Student: The target is a CNP1-like family protein from Paludibacterium.

Target sequence: MHLKLFVTALACGLLAQTTLANPSKAGYKPINNQQYAFEDLGPWKEGDVTVPSYPDKPDWVGFFVPLKTNYQFFVDSKTLSIGQDGVVRFVLRVVSPSGAENVSYEGIRCQSKESRSYAFGDTLGKKWYESTRAIWKRLSGDDTTRERLAEDLCTDDWHVPTDAPQALMLLKKSPWR

Starting minibinder: MKKTYDIEIEGEKVKATYYKNAIYLPYDDGFHAFDDPEEILEGLSDAEKKKLIKKEVEKFLSQ

Folding the sequences together gives this model.
Amino acid sequence: MHLKLFVTALACGLLAQTTLANPSKAGYKPINNQQYAFEDLGPWKEGDVTVPSYPDKPDWVGFFVPLKTNYQFFVDSKTLSIGQDGVVRFVLRVVSPSGAENVSYEGIRCQSKESRSYAFGDTLGKKWYESTRAIWKRLSGDDTTRERLAEDLCTDDWHVPTDAPQALMLLKKSPWR
Amino acid sequence: MKKTYDIEIEGEKVKATYYKNAIYLPYDDGFHAFDDPEEILEGLSDAEKKKLIKKEVEKFLSQ
Repeated sequence: MHLKLFVTALACGLLAQTTLANPSKAGYKPINNQQYAFEDLGPWKEGDVTVPSYPDKPDWVGFFVPLKTNYQFFVDSKTLSIGQDGVVRFVLRVVSPSGAENVSYEGIRCQSKESRSYAFGDTLGKKWYESTRAIWKRLSGDDTTRERLAEDLCTDDWHVPTDAPQALMLLKKSPWR
Repeated sequence: MKKTYDIEIEGEKVKATYYKNAIYLPYDDGFHAFDDPEEILEGLSDAEKKKLIKKEVEKFLSQ
């Protein structure tokens, strides 16, 4: 049994810690409440994830990836969601020049710039193979597809979109289209 | 036509399916589909296809 992972990791996450906006005489009263909110948030953790049914009637929305191949890239707008944990989740479809499909259920954290693959589709049998080794990976130049997709789905300053309609609008407005 | 070949990878039996110039492979915590980019498998016998499919799968997994 061999672990097949592309990991060229340089892990060093770090924190851009808190900062405060400096009001002048705006009469803003509970600054202390804002400070306590920072300390009460705790570290992030992923919520419960349920892989949706394998797509039956997907609505494929294309996006551009600057690769030297004739691959095509799509997100299913029907499964695109923003979790309570702030994760953008979607079905990704990649089509090779010969028409071979790789379909997966993916998550992106916009602010930490990480991605995770939850399941891989058997496109001939139309069923999921759920990953047993799903991990959060830093977005990097090694995975141009997921890096490019995150640039489209996340806001310009790398925040999570407010909801799925906004994420879809951001994807459709990409200047790469 | 779609055809499934039982091949051995590192001592394990694996099912690889050839269909429309691509290889479909349920292996190693997932499912993969990749092209036969030069159509080298078209027109070969089943025995020849099995041998070359194993070689292409081994190449894909070593990347």

Tutor: All structures and binding changes here come from computational prediction rather than measurement.

Student: What does A33T+Q63I do?

Tutor: Predicted binding is reduced. The binder's A33 makes a backbone hydrogen bond to target N102. Threonine keeps it, adding contact with target A100 and a hydrogen bond to the backbone of E101. Position 63 has no lasting contact either way, so the contacts don't explain the decline.

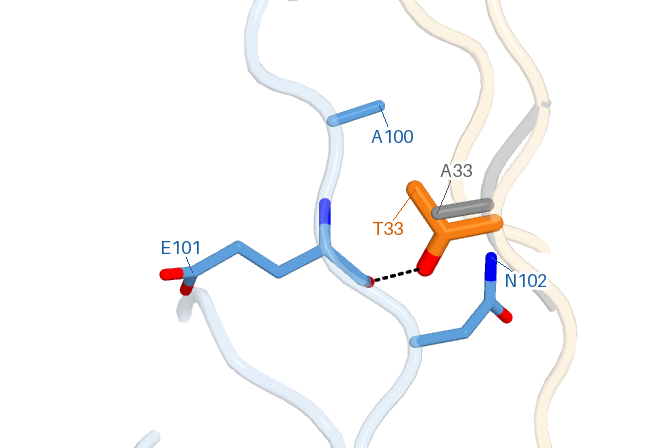
A33T beside target A100, E101 and N102, with the old side chain gray, the new one orange and target residues blue. Only one of the repeated predictions is pictured each time, with dashes for its possible hydrogen bonds; the discussion ignores those that don't recur across predictions.

Student: Back on the starting design, what about E10K+G30Q?

Tutor: Computed binding goes down sharply, and the binder cannot be placed reliably. Its G30 only grazes target F120 and Y129, while E10 lies outside the interface. Either mutation could be responsible.

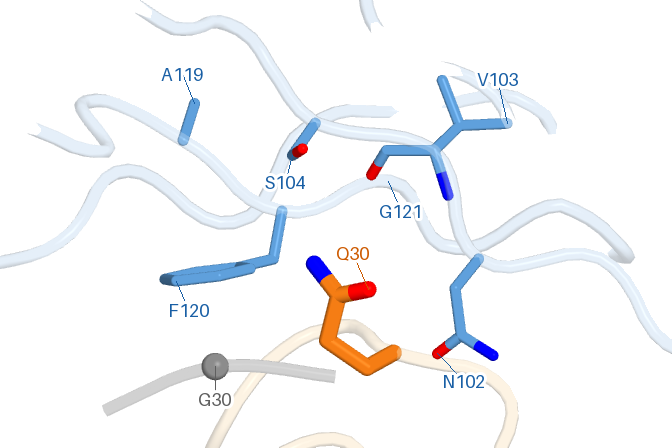
G30Q overlaid on the earlier pose, near target N102, F120 and G121.

Student: And E12Y+F60M?

Tutor: It is a much poorer predicted binder, with no dependable pose. Neither original residue touches the target consistently, so any effect may be indirect, perhaps through the binder's fold.

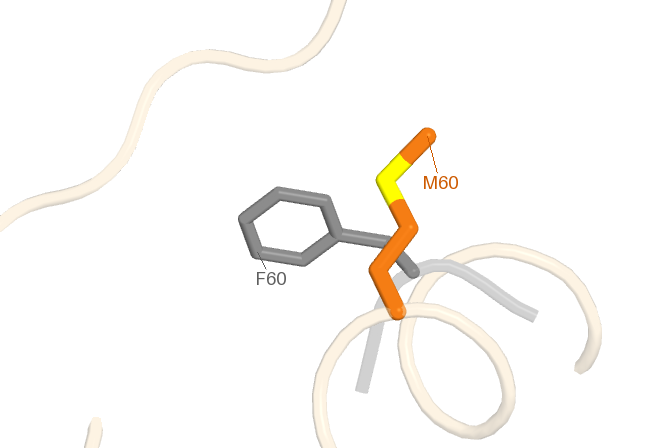
F60M, with no target residue close enough to draw.

Student: How does F31R+I40G fare?

Tutor: Predicted binding is far weaker, and the placement becomes uncertain. The binder's F31 rests against target G121, D122 and Y129. Arginine replaces that flat ring with a flexible, charged chain, but glycine could also loosen the noncontacting loop at position 40.

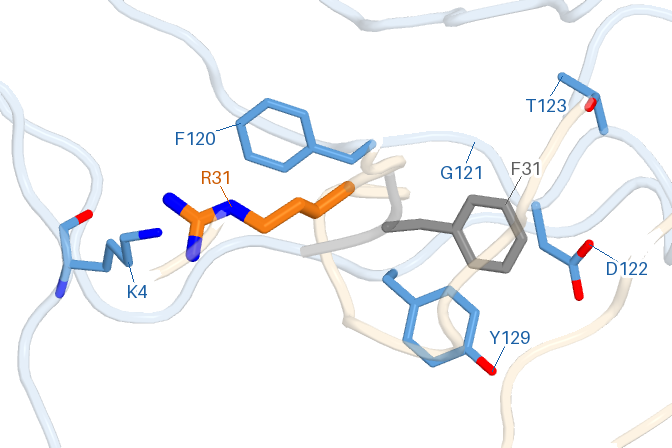
F31R overlaid on the earlier pose, near target G121, D122 and Y129.

Student: What happens with G30E+A33V?

Tutor: The pair is predicted to diminish binding greatly, leaving no clear pose. Both mutations enlarge small residues on the binder strand that bonds to target N102. Valine branches close to the backbone, like threonine, and might fit awkwardly, though this candidate can't separate the two.

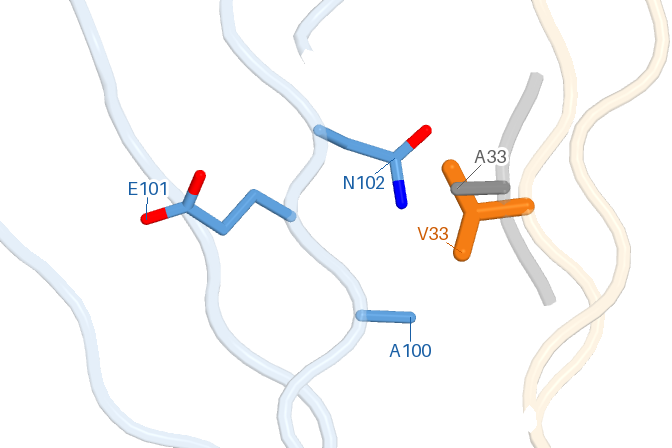
A33V overlaid on the earlier pose, near target A100, E101 and N102.

Student: What about E10Q+Y24K+F60I?

Tutor: Computed binding drops steeply, with no trustworthy arrangement. Of these binder residues, only Y24 has a steady contact, against target L124. Lysine may cover that greasy leucine less well than a ring does, but the other mutations could contribute.

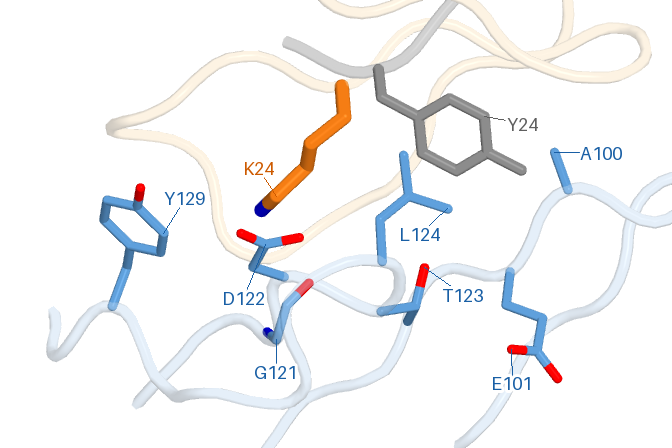
Y24K overlaid on the earlier pose, near target T123 and L124.

Student: And K2Q+Y24H+D35N?

Tutor: Predicted binding is greatly reduced, and the docking is unresolved. The binder's K2 brushes target L124, while histidine gives position 24 a smaller, more polar ring. Binder D35 hydrogen-bonds to target S96 and S98, including the S98 backbone. Asparagine trades an accepting oxygen for a donor group, which may disrupt that arrangement.

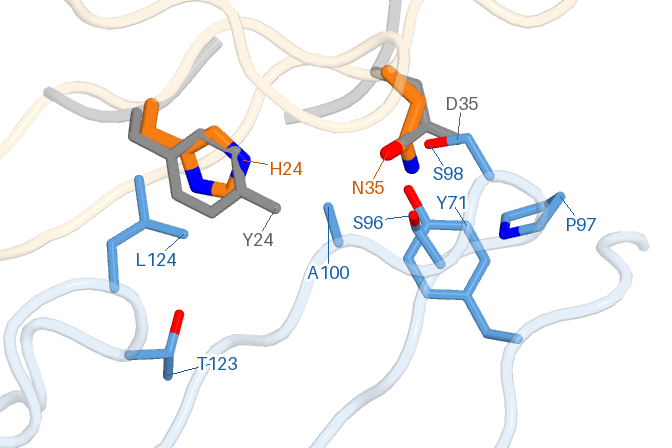
D35N and Y24H overlaid on the earlier pose, near target S96, S98 and L124.

Student: What does F31M do alone?

Tutor: It makes a far poorer predicted binder, with no settled pose. Methionine is still hydrophobic, so the surface formed by target G121, D122 and Y129 seems to favor the ring's broad, rigid shape.

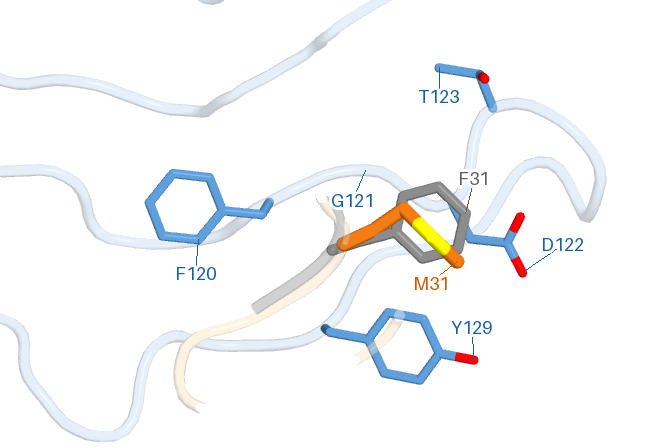
F31M beside target G121, D122 and Y129.

Student: How about Y19A+A33S+D35E?

Tutor: Predicted binding is much weaker, and no convincing complex emerges. Alanine removes the binder ring that Y19 lays against target L124. Serine adds polarity near target N102, and glutamate may overreach target S96 and S98. Their individual effects are unknown.

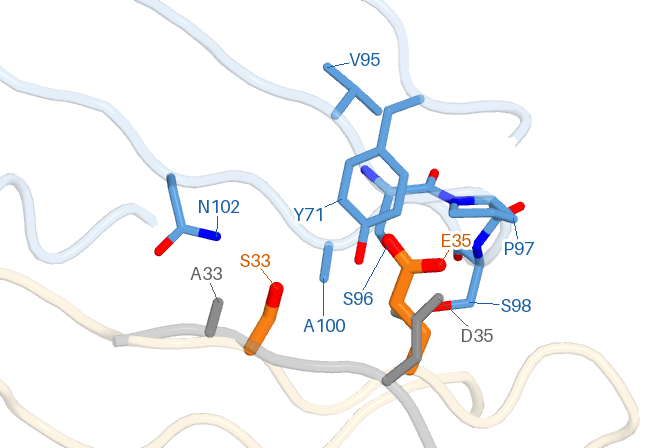
D35E and A33S overlaid on the earlier pose, near target S96, S98 and N102.

Student: And G30E by itself?

Tutor: Predicted binding is improved. Where glycine hardly reached the target, glutamate lies against F120 and S131, hydrogen-bonds to S131 and forms a salt bridge with R133. That apparently outweighs binder D29 losing its contacts with target S131 and the T132 backbone. It also points to A33V as the problem in G30E+A33V. G30E is carried forward.

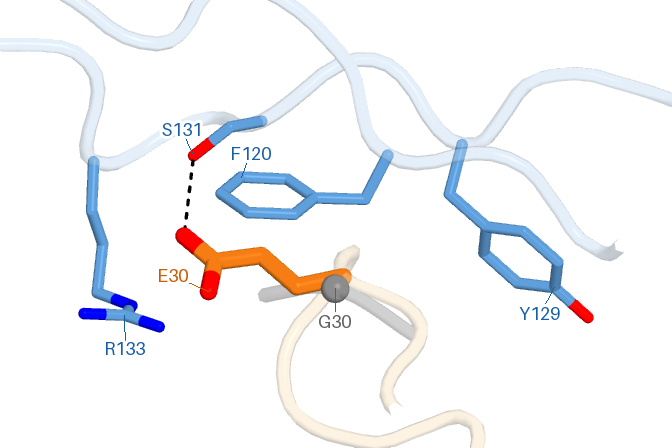
G30E beside target F120, Y129, S131 and R133.

Student: From there, what does A22L+D28Y+E30K do?

Tutor: Computed binding goes down heavily, and the pose is in doubt. Binder D28 and E30 both pair with the target's positive R133, so removing one acid and reversing the other's charge plausibly hurts. Leucine also adds bulk where binder A22 skims target S98 and A100.

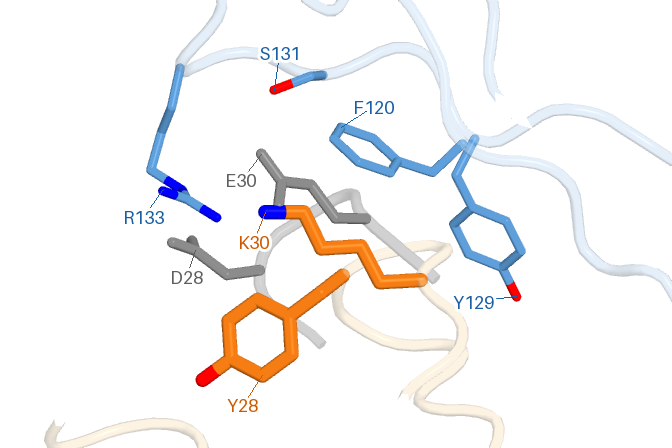
E30K and D28Y overlaid on the earlier pose, near target F120, S131 and R133.

Student: What about H32F+D36V?

Tutor: This candidate is a better predicted binder. Binder position 32 leans on target F120 before and after, and phenylalanine may be the better nonpolar partner for that ring. Position 36 makes no stable contact in either form, but can't be denied a share of the credit. Both mutations join the best design so far.

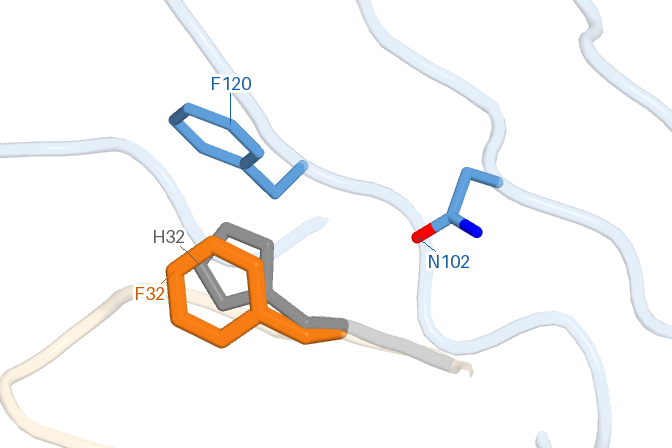
H32F beside target N102 and F120.

Student: And A22S?

Tutor: Predicted binding is sharply reduced. Alanine only brushes target S98 and A100, whereas serine sits against A100. A hydroxyl might be poorly satisfied there, but the contacts don't account for so large a loss.

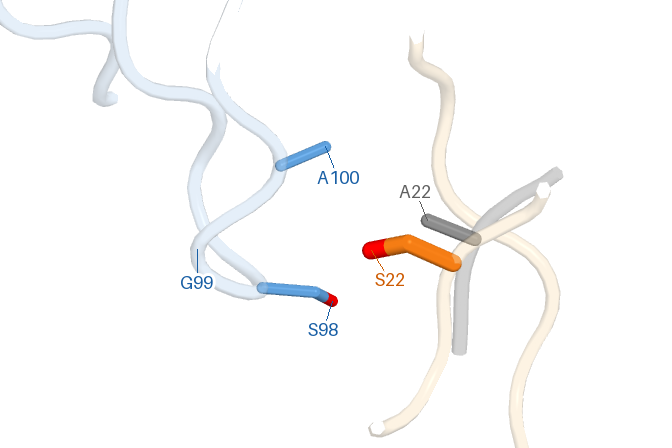
A22S beside target S98, G99 and A100.

Student: How does P26K+E30M+I40K fare?

Tutor: Predicted binding is stronger, and the binder shifts position. Like proline, K26 rests on target Y129. M30 stays against target F120 but gives up glutamate's contacts with S131. Binder D29 recovers its hydrogen bond to S131 and gains one to the R133 backbone, while position 40 remains out of contact. Methionine may suit F120 while leaving the polar partners to D29, though no mutation is isolated. All three are kept.

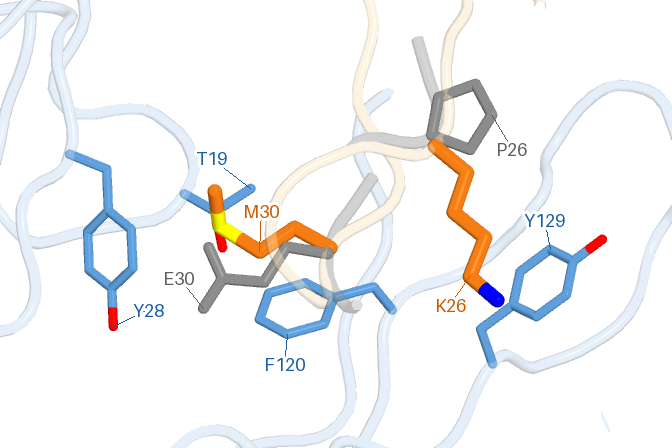
E30M and P26K near target F120 and Y129, with the old binder overlaid on the new pose.

Student: What does F60Y do?

Tutor: Predicted binding is essentially unchanged. In the best design so far, the binder's F60 touches target V7. With tyrosine, the pose moves and that contact disappears, suggesting it is dispensable. F60 stays.

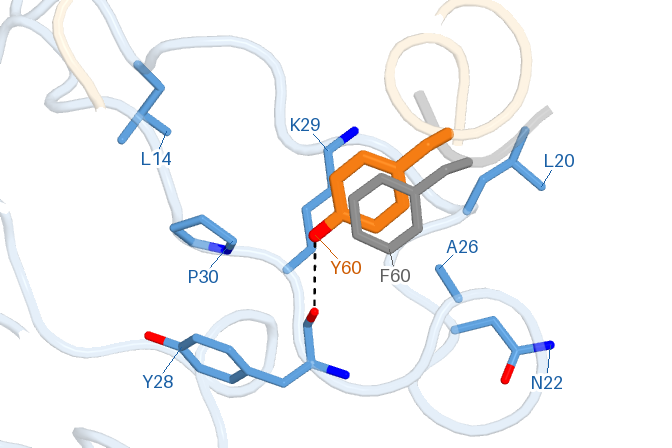
F60Y with target residues including L14, L20 and Y28.

Student: And D29Y+L61V+Q63E?

Tutor: Computed binding goes down. The binder's D29 hydrogen-bonds to target S131, T132 and the R133 backbone, and forms a salt bridge with R133. Tyrosine merely lies against R133. As the pose shifts, binder D28 also loses its bonds to R133, and binder F31 leaves target F120. E63 drops glutamine's contact with target K4, and position 61 touches nothing steadily. The lost polar network is the likeliest cause.

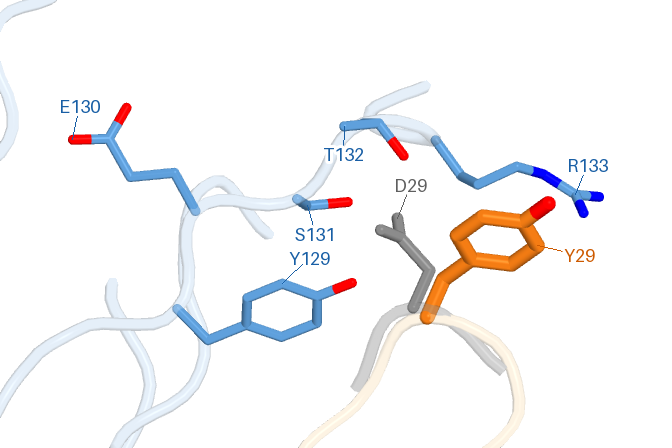
D29Y beside target S131, T132 and R133.

Student: What about T17N+A33M+L61V?

Tutor: Predicted binding is far weaker, with no reliable placement. Binder T17 contacts target L124, and asparagine lacks its methyl group. Methionine may crowd the backbone bond to target N102. Every replacement of binder A33 has come in a poorer candidate, though always alongside other mutations.

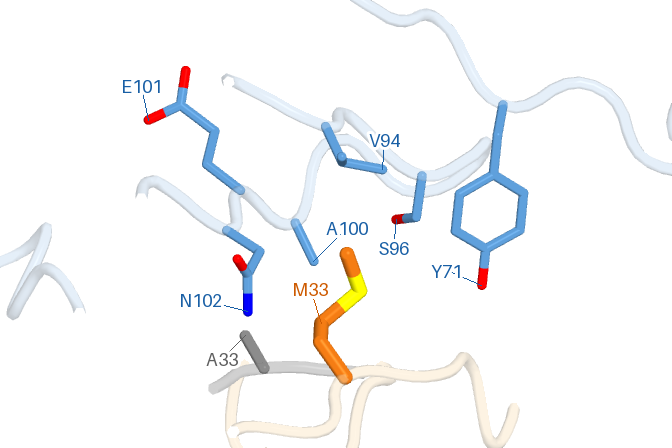
A33M near target A100, E101 and N102.

Student: And K2E+K26N+F31R?

Tutor: Together they are predicted to diminish binding. Binder position 2 still grazes target L124, and N26 still meets target Y129. R31 keeps contact with target F120, G121 and D122 and gains a salt bridge to D122, but loses Y129. The pose also shifts, separating binder T17 from target L124. The new charge pair may not make up for the lost packing.

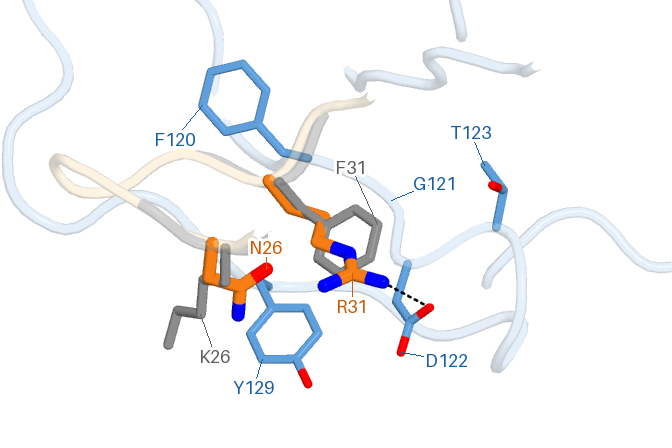
F31R and K26N beside target F120, G121, D122 and Y129.

Student: Which design is best overall?

Tutor: The one carrying P26K+E30M+H32F+D36V+I40K, with position 30 having begun as glycine. Its predicted binding is far stronger than the starting design's, and its interface is modelled with confidence.

Final design: MKKTYDIEIEGEKVKATYYKNAIYLKYDDMFFAFDVPEEKLEGLSDAEKKKLIKKEVEKFLSQ

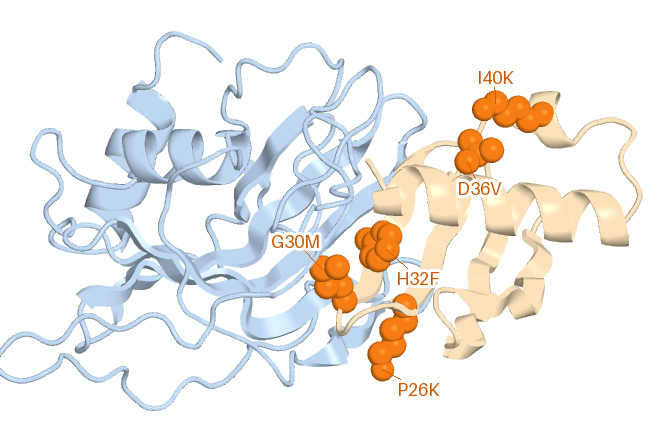
The whole final complex, with the target pale blue, the binder pale orange and side chains that differ from the start as orange spheres.

Student: So what does this target want from a binder?

Tutor: The predictions favor an aromatic ring at binder position 31, spanning target F120, G121, D122 and Y129, with nonpolar neighbors at 30 and 32 near F120. Glutamate also works at 30. They favor aspartates at 28 and 29, facing the target's S131 to R133 loop, and at 35, bonding to target S96 and S98. Binder T17, Y19 and Y24 cover target L124, K26 rests on target Y129, and alanine appears to suit both 22 and 33, the latter bonding through its backbone to target N102.

The predictions argue most directly against methionine at 31 and serine at 22. Evidence from combined mutations also discourages enlarging 33, replacing the aspartates or removing the rings around target L124. An added contact alone does not guarantee better predicted binding.